Target, a TfoX N-terminal domain-containing protein from Xanthomonadales: MPRDRAIDLFRTVATHHGVKWTYDDSPKFGSNALRANGKIYAALTRSHRLLLKLPPARVKELLDGKRAEPMESGGRVMNGWITLTPDHADAWTALSDEARAFATTQTKRKRKSP

Starting design, a 64-residue minibinder: SMSWADVPNGEDYERYVEDLRENDRDRYEKLREFSRERVDPKDMEEWDADDYRLFLAEFLESLQ

Computed backbone of the complex, before any changes:
């Protein structure tokens, strides 16, 4: 089943990145997501696809090559994000590695002000 | 009128929620319920634009 396969694939990605992840069918925000430096870079969507944040040029390459689909919701595209189905399982880990690397160049730093 | 894709911070999130309350009460109530079980308000203080947009996208998907 595509759902079960997606869950197993995302668990594999999470384990590869050192995260002990359990699927949350009714998740708190971020429970089915991976973070680096506080930024979500990968998530398992409600439709059981891998959602990744990547550099804009890389997103364009992947969408143009039809390896990935855009993240769309409410008639709008989320710029900088792609989705992958389990049919592209061979790319899940490699692209998740890219997304994590990208996230480490973009920090969620909060500077404390007196 | 305000799009979820244009919510980069907590102030704009509050404006988005207020717009729903005034112009789409049903969706407003659904967002309140969706949020209550999924978000600790303290965590939203740490959210950046991607967090807000991802959350709202998940919410809209839940309505389908």
């Amino acid at each position: 089943m595509p759902r079960d396969r997606a869950i197993d694939l995302f668990r594999t990605v999470a384990t590869h990145h050192g995260v002990k992840w359990t699927y949350d069918d009714s998740p708190k925000f971020g429970s089915n997501a991976l973070r680096a430096n506080g930024k979500i870079y990968a998530a398992l969507t409600r439709s059981h696809r891998l959602l990744l944040k990547l550099p804009p040029a890389r997103v364009k390459e992947l969408l143009d090559g039809k390896r990935a689909e855009p993240m769309e919701s409410g008639g709008r595209v989320m710029n900088g994000w792609i989705t992958l189905t389990p049919d592209h399982a061979d790319a899940w880990t490699a692209l998740s590695d890219e997304a994590r690397a990208f996230a480490t160049t973009q920090t969620k730093r909060k500077r404390k002000s007196p | 009128s305000m799009s979820w894709a244009d919510v980069p911070n907590g102030e704009d999130y509050e404006r988005y929620v207020e717009d729903l309350r005034e112009n789409d009460r049903d969706r407003y109530e659904k967002l309140r319920e969706f949020s209550r079980e999924r978000v600790d308000p303290k965590d939203m203080e740490e959210w950046d634009a991607d967090d807000y947009r991802l959350f709202l996208a998940e919410f809209l998907e839940s309505l389908q």

The site on the target combines strand residues, including Arg35, Lys39, Ile40, Leu51, Lys53 and Trp81, with loops bearing Phe29, Arg46, Ser47, Ser73, Arg76 and Met78. The binder meets it mainly through its fourth helix and N-terminal loop.

All structures and binding outcomes here are computed, and none has been measured. Each mutant is built on and compared with the template, the best design up to that point.

## Mutant 1: A5L/D48N

Binder loop residue Ala5 rests against target Arg76, while binder Asp48 forms a salt bridge with target Lys39 and touches Lys108. What is the predicted effect of A5L/D48N on binding?

Result: Positive. Leu5 reaches target Met78 as well as Arg76, whereas Asn48 only grazes target Gly38 and Lys39. Salt bridges from binder positions 6, 48 and 50 to target Arg76 and Lys39 disappear. Added nonpolar contact may outweigh these losses, though neither change is tested alone. This mutant becomes the template.

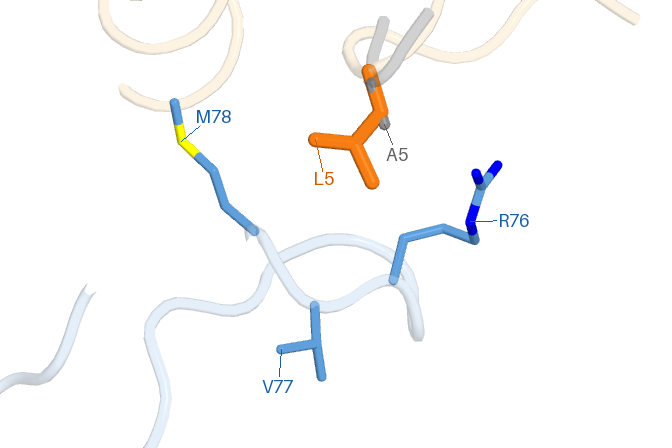
A5L beside target Arg76, Val77 and Met78, with the old side chain gray, the new one orange and target residues blue. These views use one predicted model apiece and draw its polar contacts as dashes; the discussion ignores those that don't recur across predictions.

## Mutant 2: L5Y/F55V

Binder Leu5 lies against target Arg76 and Met78, and Phe55, in the fourth helix, against target Phe29. Would L5Y/F55V count as affinity-maturing?

Result: No, predicted affinity erodes sharply, and no reliable binding pose emerges. Valine may be too short to reach Phe29, or tyrosine may fit poorly beside Met78.

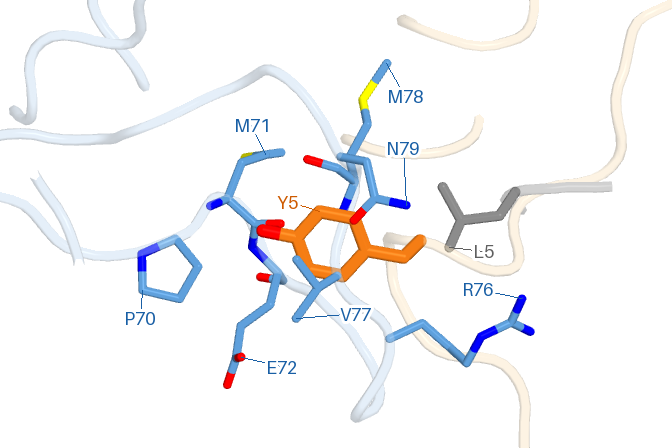
L5Y overlaid on the template's pose, near target Arg76, Met78 and Asn79.

## Mutant 3: F55Y/E61F

Binder Phe55 contacts target Phe29, and Glu61, further along the helix, hydrogen-bonds to target Ser47, including its backbone. Is it correct to say that F55Y/E61F outperforms the template?

Result: Incorrect; it is predicted to underperform badly and cannot be placed with confidence. Phenylalanine cannot make Glu61's hydrogen bonds, a plausible cost, though the new hydroxyl at 55 may contribute.

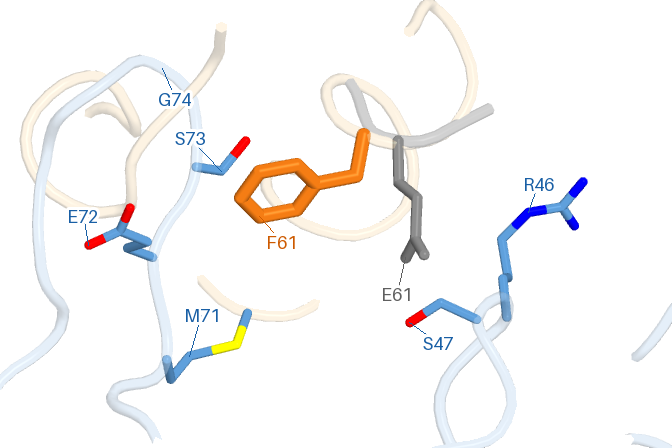
E61F overlaid on the template's pose, near target Arg46, Ser47 and Ser73.

## Mutant 4: L5K/E58D/E61Y

Binder Leu5 touches target Arg76 and Met78, Glu58 leans on target Arg46, and Glu61 bonds to target Ser47. Would L5K/E58D/E61Y bind less well than the template?

Result: Yes, it is predicted to bind less well. Lys5 makes no lasting contact, perhaps repelled by Arg76. Asp58 still meets Arg46, and Tyr61 lies against Arg46 and Ser47 without the hydrogen bonds. The losses at either 5 or 61 could explain the drop.

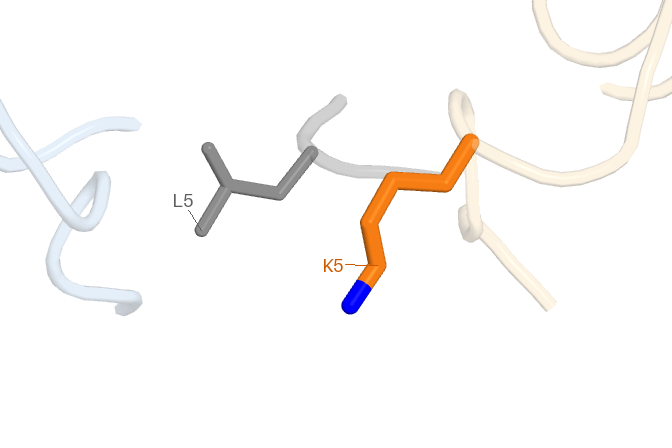
L5K with the old binder overlaid on the new pose, and no target residue near enough to draw.

## Mutant 5: W4P/R38H

Binder Trp4 touches target Ser73 and Met78 and hydrogen-bonds to the Ser73 backbone. Arg38, in the binder's second helix, bonds backbone to backbone with target Phe29 and sits near the like charge of target Arg46. Does W4P/R38H leave affinity intact?

Result: Yes, predicted affinity is about the same, so the template stays. Pro4 only brushes Ser73, and binder Arg53 loses its packing with Met78. His38 keeps the Phe29 bond and adds one to the backbone of target Pro27, while binder Glu37 gains a backbone hydrogen bond with target Lys28. Gains and losses may cancel.

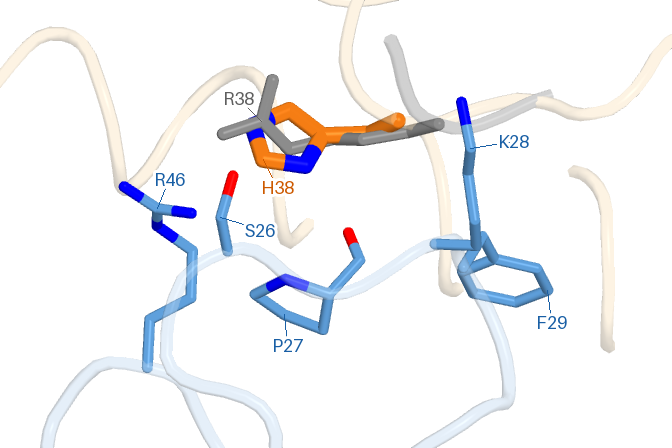
R38H beside target Pro27, Lys28, Phe29 and Arg46.

## Mutant 6: D51H/L54W

In the fourth helix, binder Asp51 touches target Phe29 and pairs with Arg35. Binder Leu54 nestles among target Phe29, Ile40, Leu51, Met78 and Trp81. What effect is D51H/L54W predicted to have?

Result: Strongly negative, with no dependable pose. Tryptophan probably overfills the hydrophobic pocket, and histidine gives up the negative charge facing Arg35.

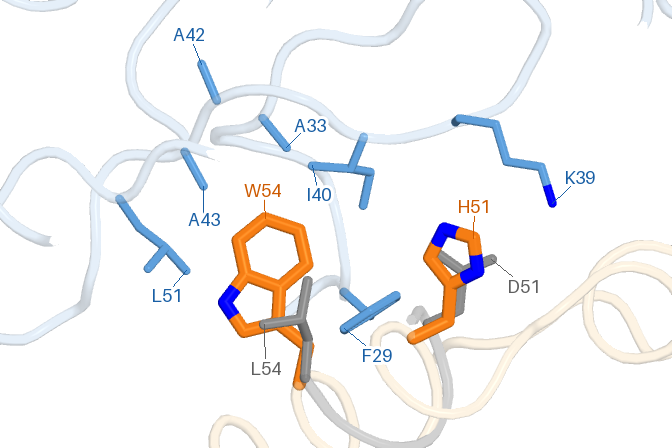
L54W and D51H near target Phe29, Lys39, Ile40 and Leu51.

## Mutant 7: R38M/F55I/E61D

Binder Arg38 and Phe55 both contact target Phe29, the former through its backbone, and Glu61 bonds to target Ser47. Would R38M/F55I/E61D mature affinity?

Result: No, computed affinity falls steeply and the pose is uncertain. Isoleucine lacks a ring to set against Phe29, and aspartate may fall short of Ser47, but the three changes cannot be separated.

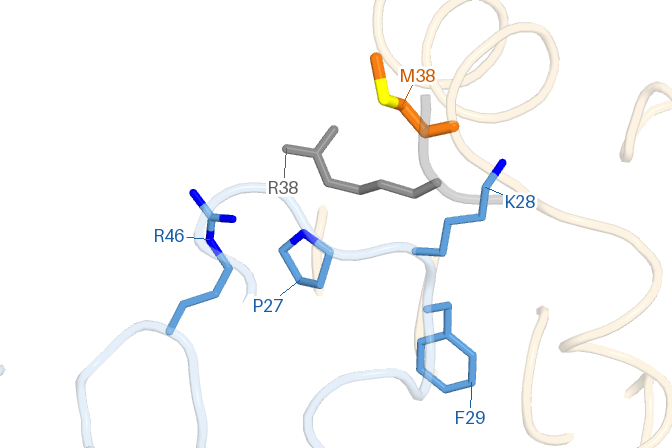
R38M overlaid on the template's pose, near target Pro27, Lys28, Phe29 and Arg46.

## Mutant 8: L54F/E58D/E61W

Binder Leu54 fills the target's hydrophobic pocket, while Glu58 and Glu61 meet target Arg46 and Ser47 respectively. Does L54F/E58D/E61W outperform the template?

Result: No, it is predicted to do far worse, with no trustworthy placement. Mutant 4 kept a pose with Asp58, so suspicion falls more on the bulky rings at 54 and 61.

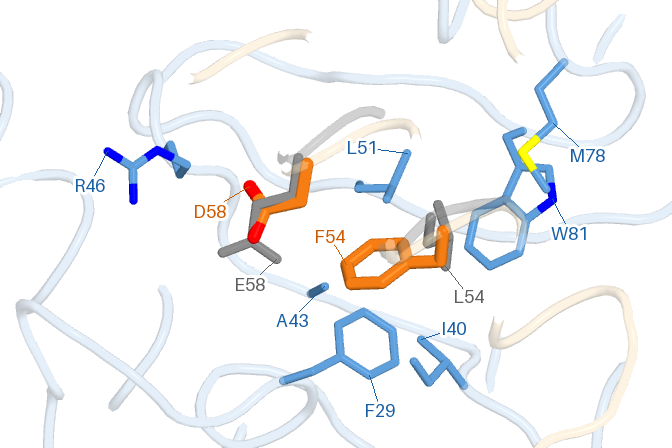
L54F and E58D overlaid on the template's pose, near target Phe29, Ile40, Arg46 and Trp81.

## Mutant 9: E37R/L54E

Binder Glu37, in the second helix, just grazes target Lys28, and Leu54 sits in the pocket. Would E37R/L54E bind less well than the template?

Result: Yes, much less well by prediction, and no convincing complex forms. Burying a carboxylate among nonpolar side chains is probably costly, and Arg37 would bring a like charge toward Lys28.

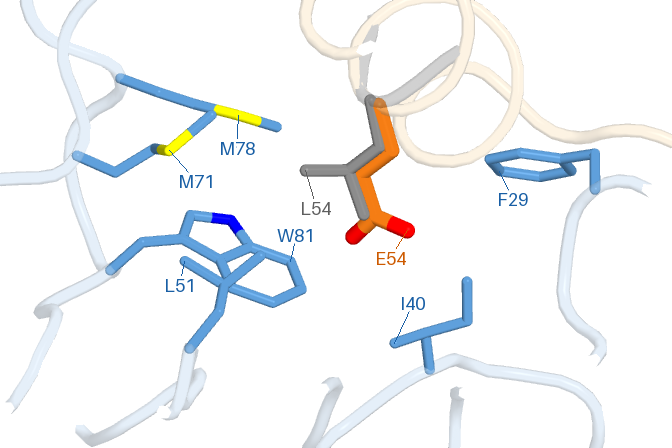
L54E overlaid on the template's pose, among target Phe29, Ile40, Leu51, Met78 and Trp81.

## Mutant 10: D6E/F55W

Binder loop residue Asp6 has no lasting target contact, while Phe55 rests against target Phe29. Does affinity survive D6E/F55W intact?

Result: Yes, predicted affinity holds about level, and the template is kept. Glu6 also makes no stable contact, and Trp55 preserves the packing with Phe29. Position 55 apparently has room for a larger ring.

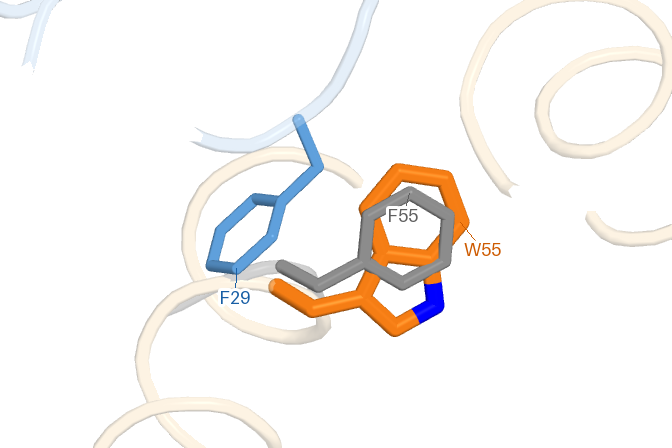
F55W beside target Phe29.

## Mutant 11: R38K/D50I/E61F

Binder Asp50, in the fourth helix, pairs with target Lys53 and touches Met78 and Trp81. Binder Arg38 and Glu61 hydrogen-bond to target Phe29 and Ser47 respectively. How is R38K/D50I/E61F expected to affect binding?

Result: Very negatively; the model settles on no pose. Lys38 retains the positive charge, but Ile50 and Phe61 cannot make the old salt bridge and hydrogen bonds, which likely matters more.

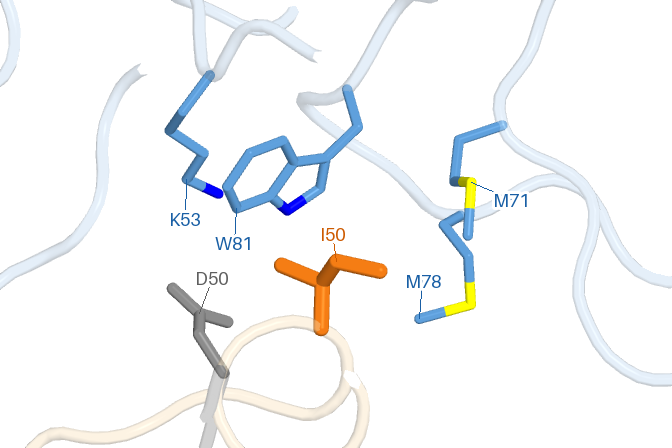
D50I near target Lys53, Met71, Met78 and Trp81.

## Mutant 12: E37N/D51Q/F55Y

Binder Glu37 brushes target Lys28, Asp51 pairs with target Arg35, and both Asp51 and Phe55 touch target Phe29. Is E37N/D51Q/F55Y affinity-maturing?

Result: No, it erodes predicted affinity. Asn37 meets target Pro27, Gln51 touches target Phe29 and Ile40, and Tyr55 stays against Phe29. Binder Glu58 gains a salt bridge with target Arg46, but the one to Arg35 is gone, a likely source of the decline.

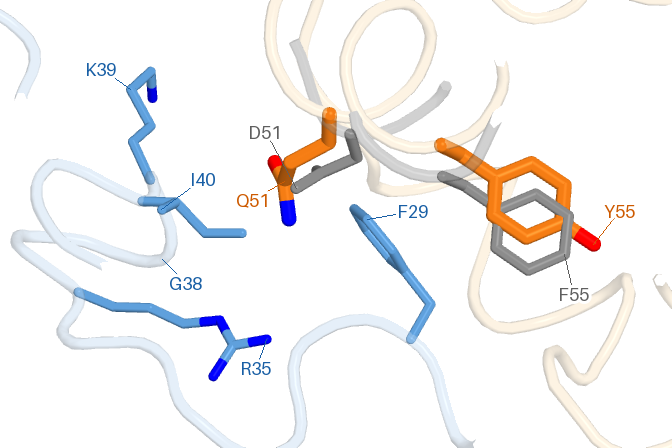
D51Q and F55Y near target Phe29, Arg35 and Ile40.

## Mutant 13: W4I/D50E/F55I

Binder Trp4 contacts target Ser73 and Met78, Asp50 pairs with target Lys53, and Phe55 meets target Phe29. Is it correct that W4I/D50E/F55I beats the template?

Result: Incorrect; it falls far behind in the prediction and lacks a reliable pose. Trp4 was replaceable in mutant 5, so the lost ring at 55 or the longer acid at 50 seems the likelier cause.

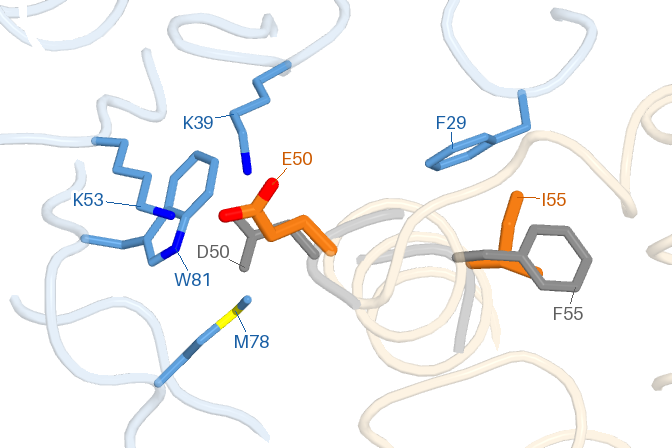
D50E and F55I overlaid on the template's pose, near target Phe29, Lys53 and Trp81.

## Mutant 14: W4M/W47Y/E61Q

Binder Trp4 lies by target Ser73 and Met78, loop residue Trp47 touches target Phe29, and Glu61 bonds to target Ser47. Would W4M/W47Y/E61Q bind less well than the template?

Result: Yes, predicted binding is far weaker, and the pose is unresolved. Tyrosine remains aromatic and glutamine can still hydrogen-bond, so the contacts do not readily explain so large a drop.

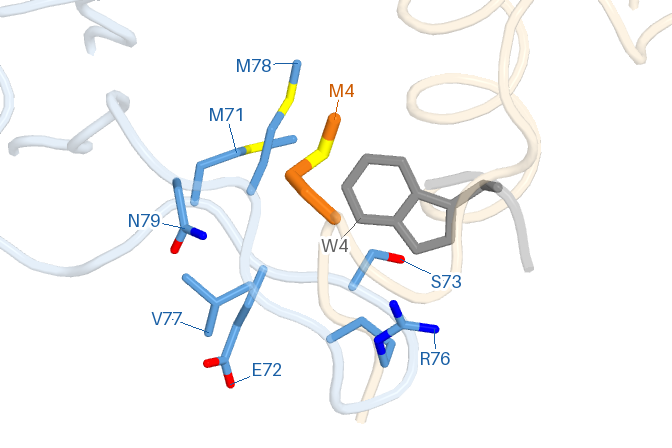
W4M overlaid on the template's pose, near target Ser73, Arg76 and Met78.

## Mutant 15: L54A/L60Y

Binder Leu54 occupies the pocket, and Leu60, on the same helix, only skims target Ser73. Does L54A/L60Y leave affinity intact?

Result: No, predicted affinity drops, and the binder shifts. Ala54 still touches target Phe29, Ile40 and Trp81 but not Leu51 or Met78, while Tyr60 settles against Ser73. New contacts form, including a salt bridge from binder Glu37 to target Arg46, but binder Asp50 loses target Lys53 and the N-terminal loop rearranges. An underfilled pocket may be responsible.

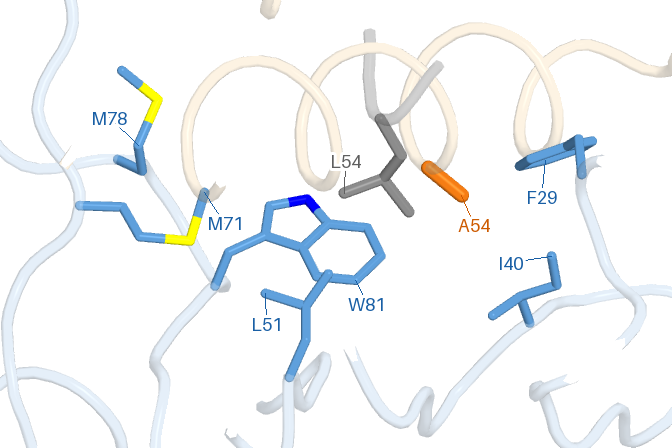
L54A among target Phe29, Ile40, Leu51, Met78 and Trp81.

## Mutant 16: F55Y/E61W

Binder Phe55 rests against target Phe29, and Glu61 hydrogen-bonds to target Ser47. What is the predicted effect of F55Y/E61W?

Result: Strongly negative, with no credible pose. Tyr55 kept its contact in mutant 12, which suggests that trading Glu61 for a bulky ring is the larger problem.

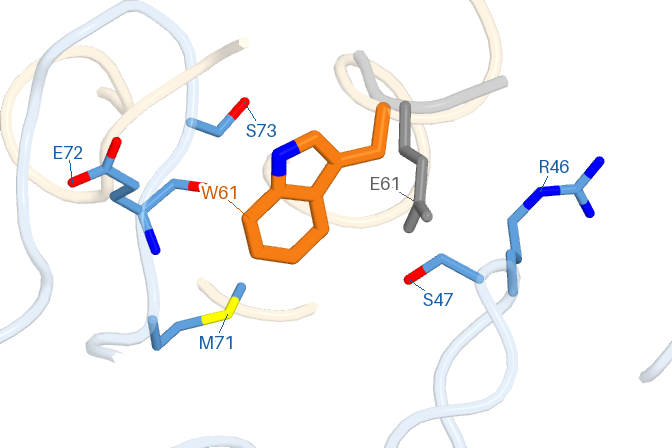
E61W overlaid on the template's pose, near target Arg46, Ser47 and Ser73.

## Mutant 17: W4P/P8E/R38H

Binder Trp4 contacts target Ser73 and Met78, and loop residue Pro8 has no stable target contact. Binder Arg38 bonds to the backbone of target Phe29, close to Arg46. Would W4P/P8E/R38H be considered affinity-maturing?

Result: Yes, it matures predicted affinity and becomes the template. The contact shifts of mutant 5 recur, and His38 now also touches and hydrogen-bonds to Arg46, where arginine had offered a like charge. Binder Phe34 gains contact with Arg46, and binder Ala57 with Ser73.

Only P8E distinguishes this from mutant 5, so it tips the balance in this background. Glu8 has no persistent target contact, so it may act indirectly, through loop shape or attraction to the positively charged site.

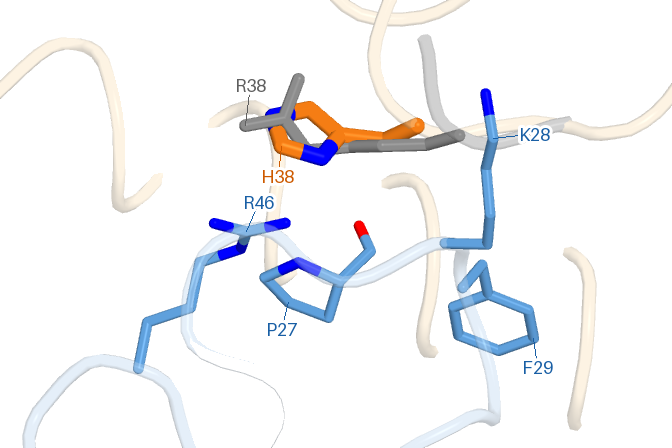
R38H beside target Pro27, Lys28, Phe29 and Arg46.

## Mutant 18: N48K/R53F

Binder Asn48 grazes target Gly38 and Lys39, and Arg53, in the fourth helix, lightly touches target Ser73 and Met78. Does N48K/R53F outperform the template?

Result: No, it is predicted to underperform by a wide margin. Lys48 only brushes Gly38. Phe53 lies against target Met71, Met78 and Trp81, and binder Asp6 regains its salt bridge with target Arg76. However, binder Leu54 loses target Leu51 and Met78, and binder Asp51 loses target Phe29. The new ring may crowd Leu54 out of place, and Lys48 may be repelled by Lys39.

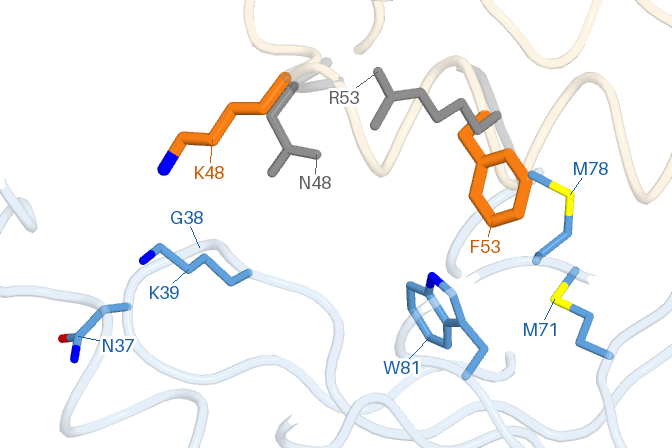
R53F and N48K near target Gly38, Lys39, Met71, Met78 and Trp81.

## What this target wants

The best design is mutant 17, which carries W4P/A5L/P8E/R38H/D48N. Its modelled interface is confident, and it is predicted to bind far better than the starting design.

Final sequence: SMSPLDVENGEDYERYVEDLRENDRDRYEKLREFSREHVDPKDMEEWNADDYRLFLAEFLESLQ

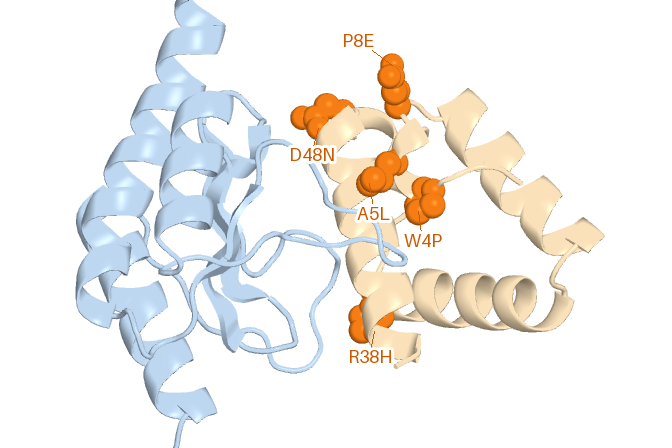
The final complex, with the target pale blue, the binder pale orange and side chains that differ from the start as orange spheres.

Because the changes came in groups, most single-position preferences are inferences. The predictions favor a hydrophobic center: binder Leu54 in the pocket of target Phe29, Ile40, Leu51, Met78 and Trp81, with binder Trp47 and an aromatic residue at 55 against Phe29. Binder Leu5 extends the nonpolar contact to target Met78 and Arg76.

Around that center they favor acids, with binder Asp50, Asp51 and Glu58 facing target Lys53, Arg35 and Arg46 respectively, and Glu61 hydrogen-bonding to target Ser47. Binder His38 suits the target's Pro27 loop and Arg46 when accompanied by Pro4 and Glu8. Binder Trp4 and Asp48 appear dispensable.

The predictions argue against larger, smaller or charged residues at binder position 54, valine or isoleucine at 55, and replacing Asp50, Asp51 or Glu61. They also counsel against adding positive charge near the target's lysines and arginines, or gaining contacts at the pocket's rim at the expense of Leu54.